Client: A lone histidine sits among the leucines and charged side chains of this site on a YCII-related domain-containing protein.

The target, possibly one domain of the protein, is: MANEFMLYIRNAGDAKANLSADEHLKFIKQCEVYIEQLKSKGKLIAAQPLLREGCIITKNDNTWNTSLVDPTKEIQVGYYHIQADSVDEAIEIAKQNPEFAFVPTASIEVRPVKTKEAQTNFVYPK

The starting 75-residue minibinder is: MSYFEPYKSASDAYDAAMMLRFALKAEGYDMDGSDLEKDLIAAGHYFAKYLQNPGDREALREYRAAERRFERGLQ

Folding the sequences together gives this model.
């Protein structure tokens, strides 16, 4: 049975500002390799970058509040939805992500995906 | 219509360059050492630098030059 994980890529607002154009190209080519290796092993379900913008919606005592995502803070900037045999494998996949080599503020949140409830064997639809 | 100017942050400009490079490779363009690749990457890089410091007039000038070369190379 395959396990699934979300990798939430996060960084702060000036993430790549100090890179040269050659370093930016190197980052892009390493991302290409990383993605192709995951695809070739059947481990990539989906991946997308996110814009450095958005809204946060909250409700407080029947009042809706909308605030803007703060682009200067550490925010999620992308995700990978992967298959891995264990959380340890998912962590190793995360460590190989090129963001760490190029972005000093990078972090990756590794989250197991609930594809089946252990107590009932209910399988969440995809 | 500009490939970069809708974006408001440096990281979005970098992502735009990356995603466009992937799309052009998928369409059969030579994006491995070509002038098209060079000009795309330069455009994204200098637009990102301009977004980080709007007073950086050299970055804006370099962006516009690279973007013009890139557009010409897409023919």
């Amino acid at each position: 049975m395959a396990n699934e994980f979300m990798l939430y890529i996060r960084n702060a607002g000036d993430a790549k500002a100090n890179l040269s154009a050659d370093e930016h190209l190197k980052f892009i080519k390493q991302c290409e390799v990383y993605i192709e290796q995951l695809k070739s092993k059947g481990k990539l379900i989906a991946a997308q970058p996110l814009l450095r913008e958005g809204c946060i919606i909250t409700k407080n005592d029947n009042t809706w509040n909308t605030s803007l995502v703060d682009p200067t803070k550490e925010i999620q900037v992308g995700y990978y939805h992967i298959q891995a045999d264990s959380v340890d494998e998912a962590i190793e996949i995360a460590k190989q992500n090129p963001e760490f080599a190029f972005v000093p503020t990078a972090s990756i949140e590794v989250r197991p995906v609930k594809t089946k409830e252990a107590q009932t064997n209910f399988v969440y639809p995809k | 219509m500009s490939y970069f100017e809708p974006y408001k942050s440096a990281s979005d400009a970098y992502d735009a360059a990356m995603m466009l490079r992937f799309a052009l490779k998928a369409e059969g363009y030579d994006m491995d050492g070509s002038d098209l690749e060079k000009d795309l990457i330069a455009a994204g890089h200098y637009f990102a630098k301009y977004l980080q410091n709007p007073g950086d007039r050299e970055a804006l000038r370099e962006y516009r030059a690279a973007e013009r070369r890139f557009e010409r190379g897409l023919q």

Consultant: The binder meets that site mainly through its first two helices. All structures and outcomes here are computed predictions, and none has been measured. Each candidate is built on and compared with the best design so far, the incumbent.

Client: Would p.Met1Gln/p.Gly44Ala tighten or loosen the grip on the target?

Consultant: Tighten it greatly, the prediction says, so both mutations carry forward. Position 1 has no lasting contact either way. In helix 2, Ala44 grazes target His24, which glycine does not, while binder Gln52 leaves target Ala17. Alanine may steady the helix, but neither mutation can be credited alone.

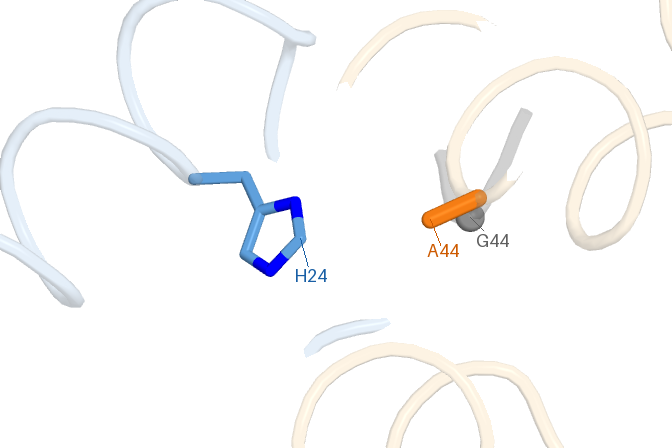
p.Gly44Ala beside target His24, with the old side chain gray, the new one orange and target residues blue. Here and below, any dashes link polar atoms that lie close in one sampled model; the text goes by what most predictions agree on, which may be fewer bonds.

Client: Is the binder worse after p.Ala17Lys/p.Lys25Tyr?

Consultant: Yes, it is predicted to bind far worse. In the incumbent's first helix, Ala17 brushes target His24 and Lys25 forms a salt bridge with target Glu32. The candidate cannot be placed reliably, so crowding at 17 and loss of that bridge are only possible causes.

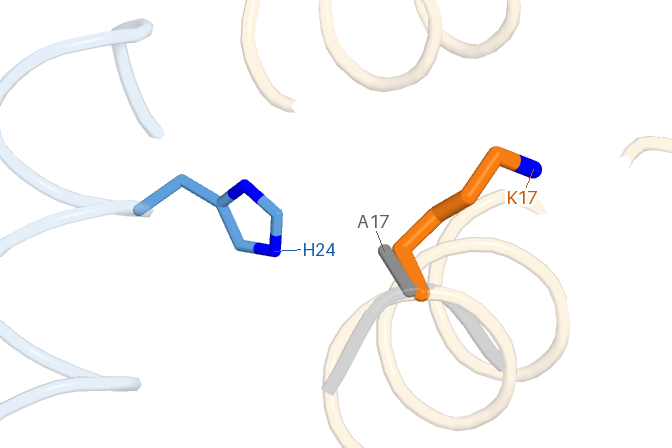
p.Ala17Lys near target His24.

Client: True or false: p.Ser9Arg/p.Ala17Arg changes binding very little.

Consultant: False; predicted binding deteriorates sharply. The binder's loop residue Ser9 lightly touches target Asp14 and Arg52, but no trustworthy arrangement emerges for the mutant. Another long, positive residue at binder position 17 suggests limited room there, although neither substitution is tested alone.

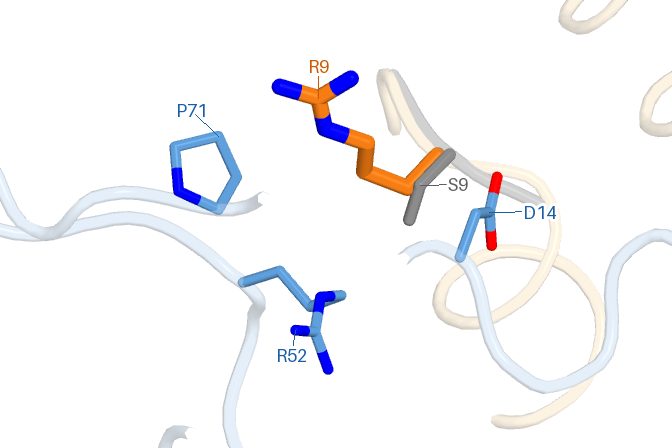
p.Ser9Arg with target Asp14, Arg52 and Pro71.

Client: Does p.Ser11Gln/p.Glu37Lys strengthen or weaken the hold?

Consultant: It weakens the modelled hold considerably. Binder Ser11 hydrogen-bonds to target Asp14 and the Lys16 backbone. Glutamine reaches target Asn11, Arg52 and Val77, but of the original bonds keeps only that from its own backbone to Asp14. In helix 2, Lys37 turns a salt bridge with target Lys29 into a meeting of like charges. Either change could hurt.

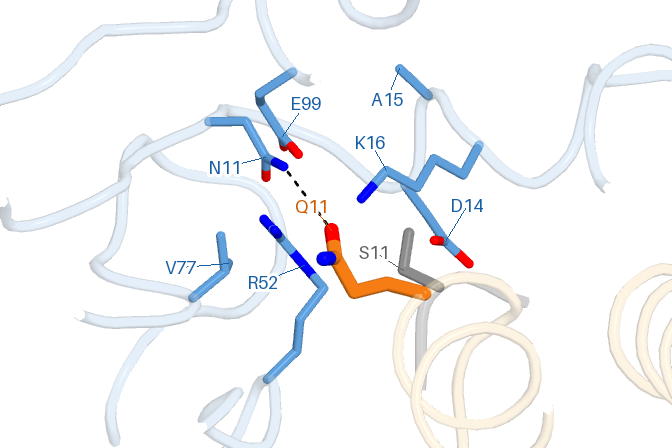
p.Ser11Gln among target Asn11, Asp14, Lys16, Arg52 and Val77.

Client: Does p.Ile41Phe make a poorer binder than the incumbent?

Consultant: Yes, a much poorer one by prediction. Ile41, in helix 2, rests against target Ala21 and Leu25. Phenylalanine keeps Leu25 but trades Ala21 for His24 and Ile28. The ring is hydrophobic too, so its bulk or shape is the likely difficulty.

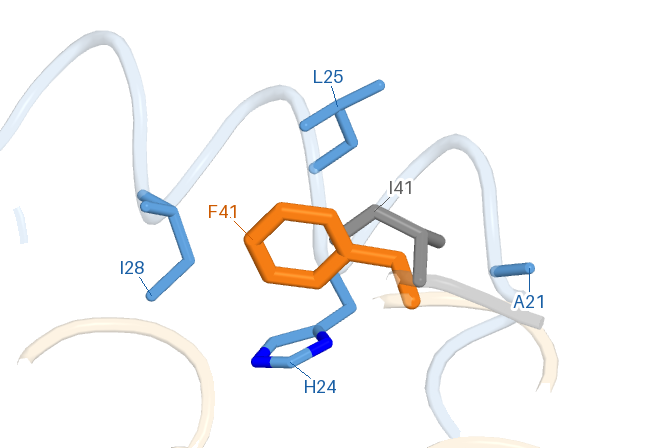
p.Ile41Phe with target Ala21, His24, Leu25 and Ile28.

Client: True or false: p.Ile41Lys makes little difference.

Consultant: False; computed binding declines, though less than with phenylalanine. Lysine retains target Ala21 and Leu25 and adds a salt bridge to target Asp22, while binder Asp15 pairs with target Lys16. Those gains apparently fail to repay placing a charge against a hydrophobic patch.

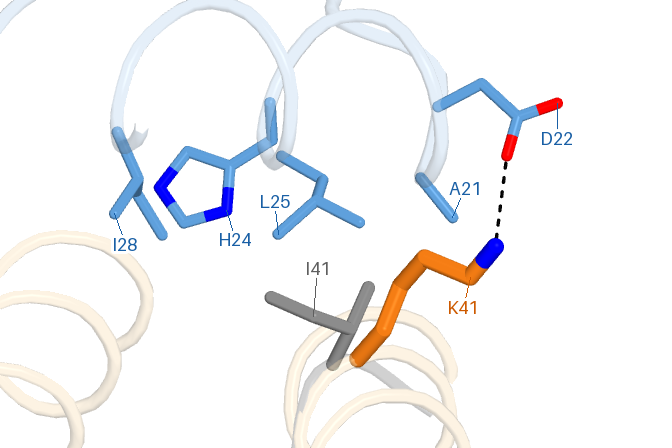
p.Ile41Lys with target Ala21, Asp22 and Leu25.

Client: Would p.Asp12Ala/p.Ile41Leu tighten or loosen the grip?

Consultant: It is expected to loosen it greatly. Asp12, in helix 1, lies against target Leu51 and Arg52 and hydrogen-bonds to the Arg52 backbone. Alanine's side chain cannot make that bond, and leucine alters the branching at 41. Without a dependable model of the complex, the cause stays open.

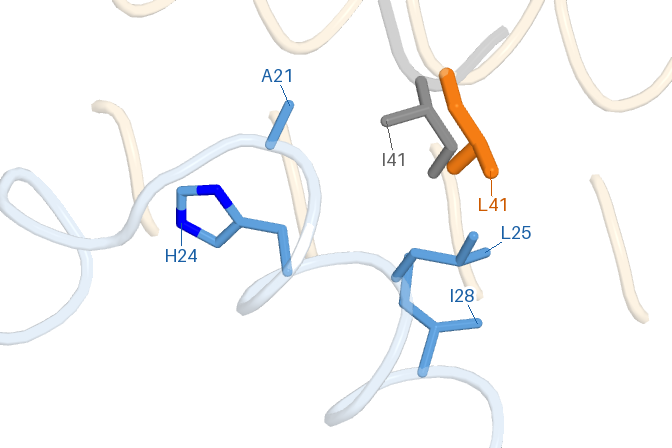
p.Ile41Leu near target Ala21, His24, Leu25 and Ile28.

Client: Is binding worse with p.Asp12Glu/p.Ile41Leu?

Consultant: Yes, far worse in the prediction, again with no reliable placement. Glutamate preserves the charge facing target Arg52 but is longer than aspartate. Reach may matter, yet these two candidates share Leu41, which could also be responsible.

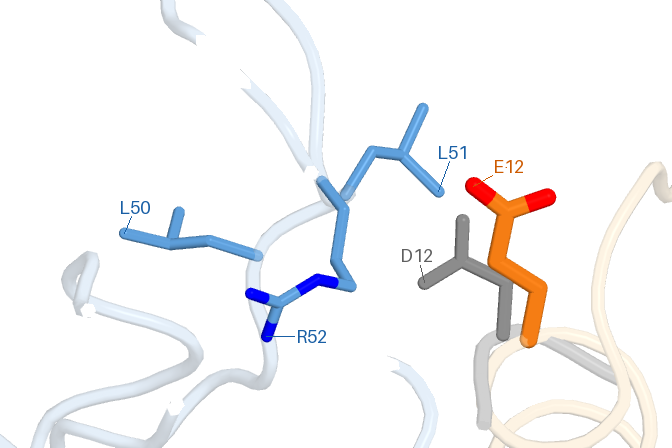
p.Asp12Glu near target Leu50, Leu51 and Arg52.

Client: True or false: p.Asp12Tyr alone leaves binding much as it is.

Consultant: False; modelled binding falls steeply. Tyrosine still meets target Leu51 but loses Arg52, backbone bond included. Binder Ser11 also loses hydrogen bonds to target Asp14 and Lys16, although binder Tyr14 gains one to target His24. The small aspartate seems to support a wider polar network.

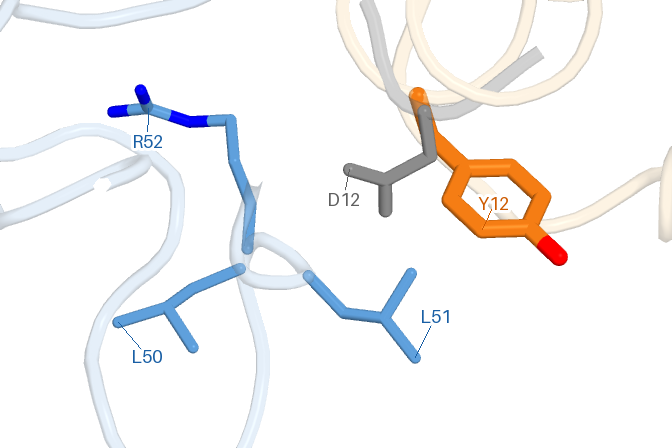
p.Asp12Tyr with target Leu50, Leu51 and Arg52.

Client: Is the grip tighter or looser with p.Asp15Asn?

Consultant: Looser, as computed. Both residues sit against target Pro49 from helix 1, but with asparagine, binder Ser11 and Tyr14 lose contacts with target Lys16. The negative charge may help position that lysine. The incumbent remains p.Met1Gln/p.Gly44Ala.

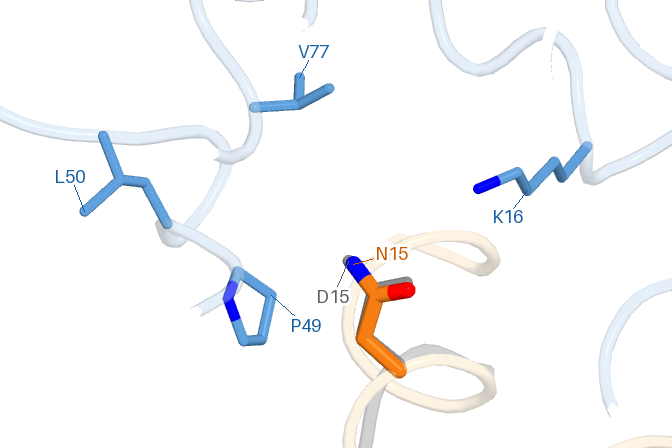
p.Asp15Asn with target Lys16 and Pro49.

Client: Is the binder worse after p.Ser9His/p.Arg21Tyr?

Consultant: No, it is predicted to bind better and becomes the incumbent. His9 settles against target Arg52 and Pro71, where serine makes only glancing contacts. In helix 1, Tyr21 meets target Ile28, giving up arginine's salt bridge to Glu32 but also its like-charge proximity to Lys29. Binder Asp32 now pairs with that lysine, though binder Ser11 loses its bond to target Lys16. Better packing and less repulsion may both contribute.

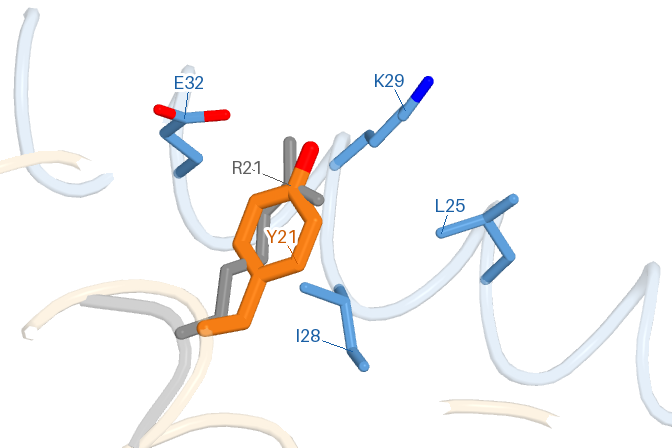
p.Arg21Tyr with target Ile28, Lys29 and Glu32.

Client: True or false: p.Phe22Pro/p.Glu37Ser hardly affects binding.

Consultant: False; expected binding deteriorates badly. Binder Phe22 covers target Cys31, Glu32 and Ile35, whereas proline just skims Glu32 and may distort helix 1. Ser37 loses glutamate's contact with target Leu25 and its salt bridge to Lys29. The two costs cannot be separated.

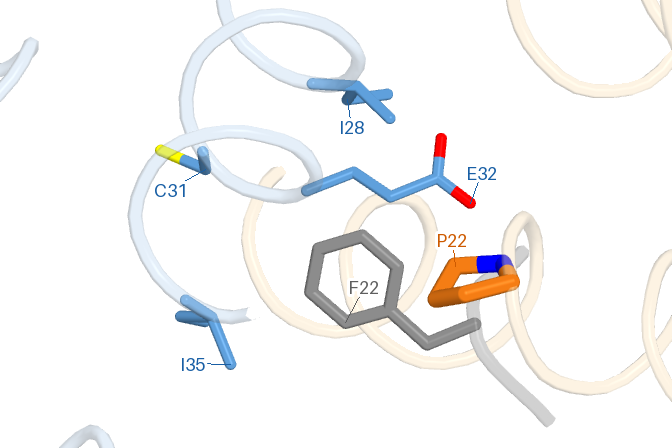
p.Phe22Pro with target Cys31, Glu32 and Ile35.

Client: Would p.Tyr7Phe tighten or loosen the hold?

Consultant: Probably neither, by prediction, so Tyr7 stays. Either ring leans on target Leu51 from the binder's opening loop, suggesting that the hydroxyl adds little.

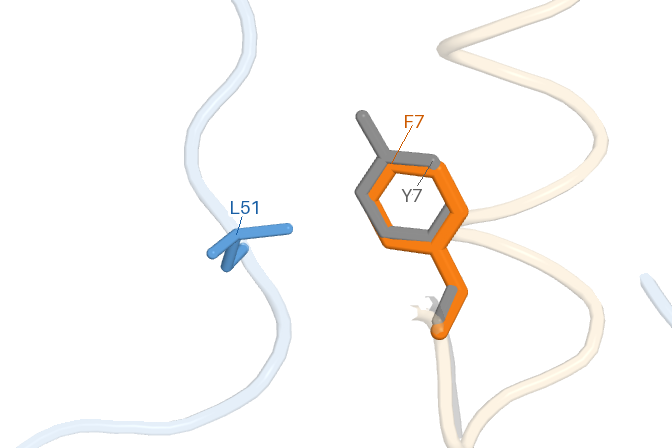
p.Tyr7Phe beside target Leu51.

Client: Does p.Tyr21Glu bind worse than the incumbent?

Consultant: No, predicted binding is about the same, and Tyr21 stays. Glutamate keeps the contact with target Ile28 and forms a salt bridge to Lys29. However, binder Lys25 now lies near target Lys29, and binder Asp32 near target Glu32. These like charges may cancel the gain.

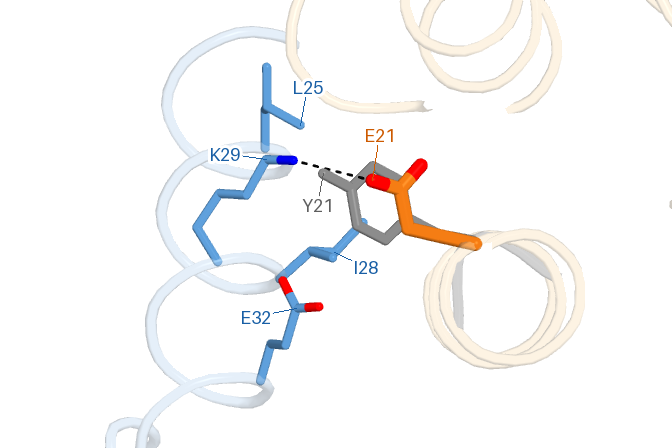
p.Tyr21Glu with target Ile28, Lys29 and Glu32.

Client: True or false: p.Asp12Thr/p.Tyr14Ala has little effect.

Consultant: False; computed binding drops a long way. Thr12 scarcely reaches target Leu51 and Arg52 and lacks aspartate's bond to the backbone. Ala14 keeps target Lys16 but loses Leu19 and His24. A new bond from binder His45 to the target Leu19 backbone apparently cannot offset these losses along helix 1.

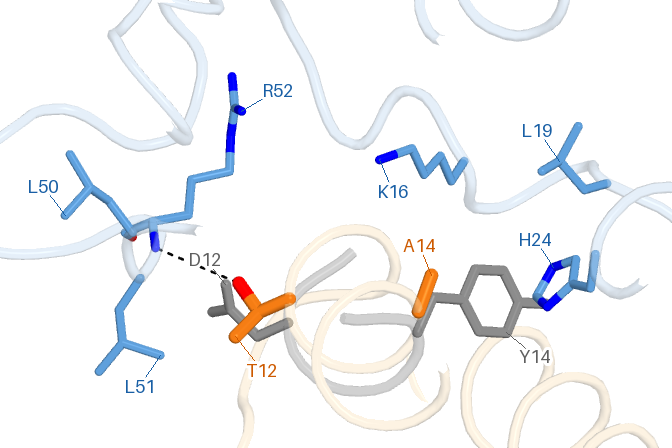
p.Asp12Thr/p.Tyr14Ala with target Lys16, Leu19, His24, Leu51 and Arg52.

Client: Would p.Tyr14Lys tighten or loosen the grip?

Consultant: Tighten it, the prediction says, making this the incumbent. Like tyrosine, lysine lies along target Lys16 and His24. It also hydrogen-bonds to the target backbone at Lys16, Ala17 and Leu19, and through its own backbone to His24. Its flexible, positive tip plausibly suits the loop's carbonyl oxygens. Binder Ser11 gains bonds to that loop and binder Met18 reaches target Phe27, while binder His45 leaves target Ser20.

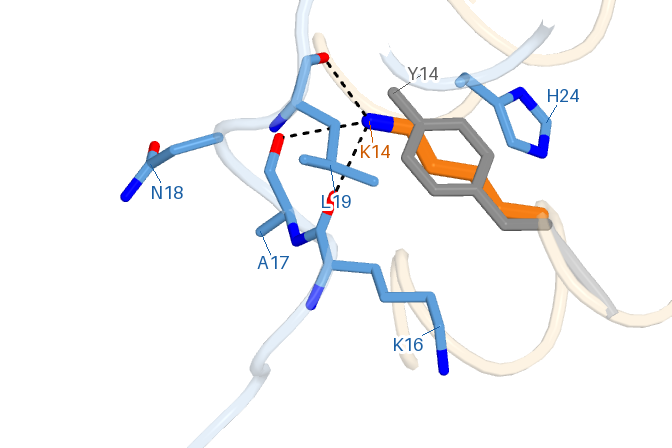
p.Tyr14Lys with target Lys16, Ala17, Leu19 and His24.

Client: Is the binder worse after p.Lys14Tyr/p.Glu67Tyr?

Consultant: Yes, modelled binding is worse, so neither mutation is kept. Tyrosine bonds to the target backbone at Leu19 but not at Lys16 or Ala17, and binder Gln52 loses its bond to target Asp14. Position 67, in helix 3, has no stable contact either way. Given the previous candidate, losing Lys14 is the likelier cause.

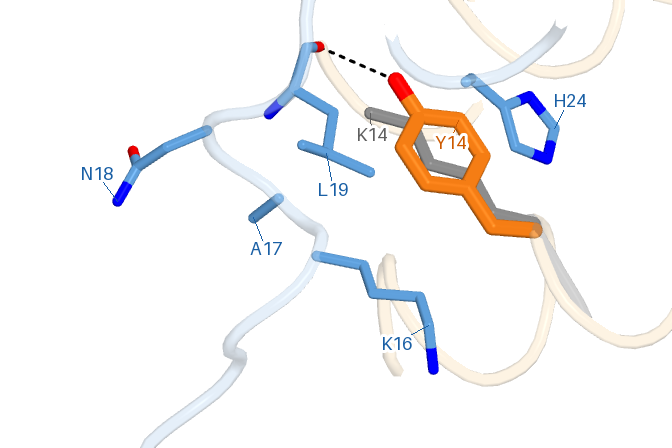
p.Lys14Tyr with target Lys16, Ala17, Leu19 and His24.

Client: Which design is best overall?

Consultant: The one carrying p.Met1Gln/p.Ser9His/p.Tyr14Lys/p.Arg21Tyr/p.Gly44Ala, which is predicted to bind far better than the start and has a confidently modelled interface.

Its sequence is: QSYFEPYKHASDAKDAAMMLYFALKAEGYDMDGSDLEKDLIAAAHYFAKYLQNPGDREALREYRAAERRFERGLQ

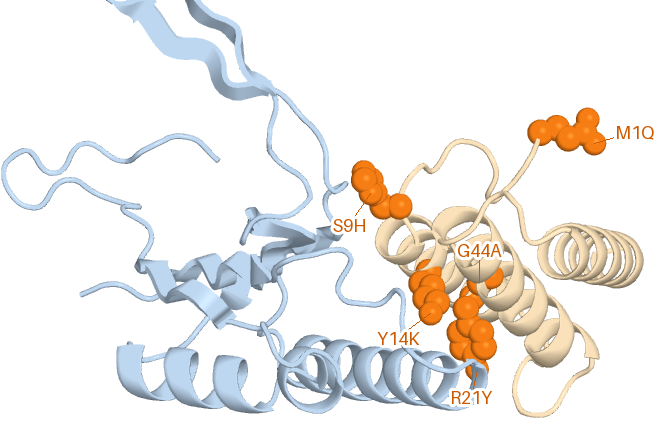
The final complex, with the target pale blue, the binder pale orange and side chains that differ from the start as orange spheres.

Client: What does this target want from a binder?

Consultant: The predictions favor precise hydrogen bonding to the target's loops from early in helix 1: a small hydroxyl at binder position 11, aspartate at 12 and 15, and lysine at 14. Single mutations support the last three.

They also favor hydrophobic cover for the target's helix from binder Met18, Phe22 and Ile41, bordered by salt bridges from binder Lys25 to target Glu32 and from binder Asp32 and Glu37 to target Lys29. Of these, only Ile41 is tested alone. Binder position 7 accepts tyrosine or phenylalanine, and 21 accepts tyrosine or glutamate, while His9 and Ala44 each arrive as half of a favorable pair.

On the binder, the predictions disfavor a bulky ring at 12 or 41, lysine at 41 and neutral asparagine at 15. More tentatively, from paired mutations, they argue against long positive residues at 17, proline at 22 and giving up the acid at 37.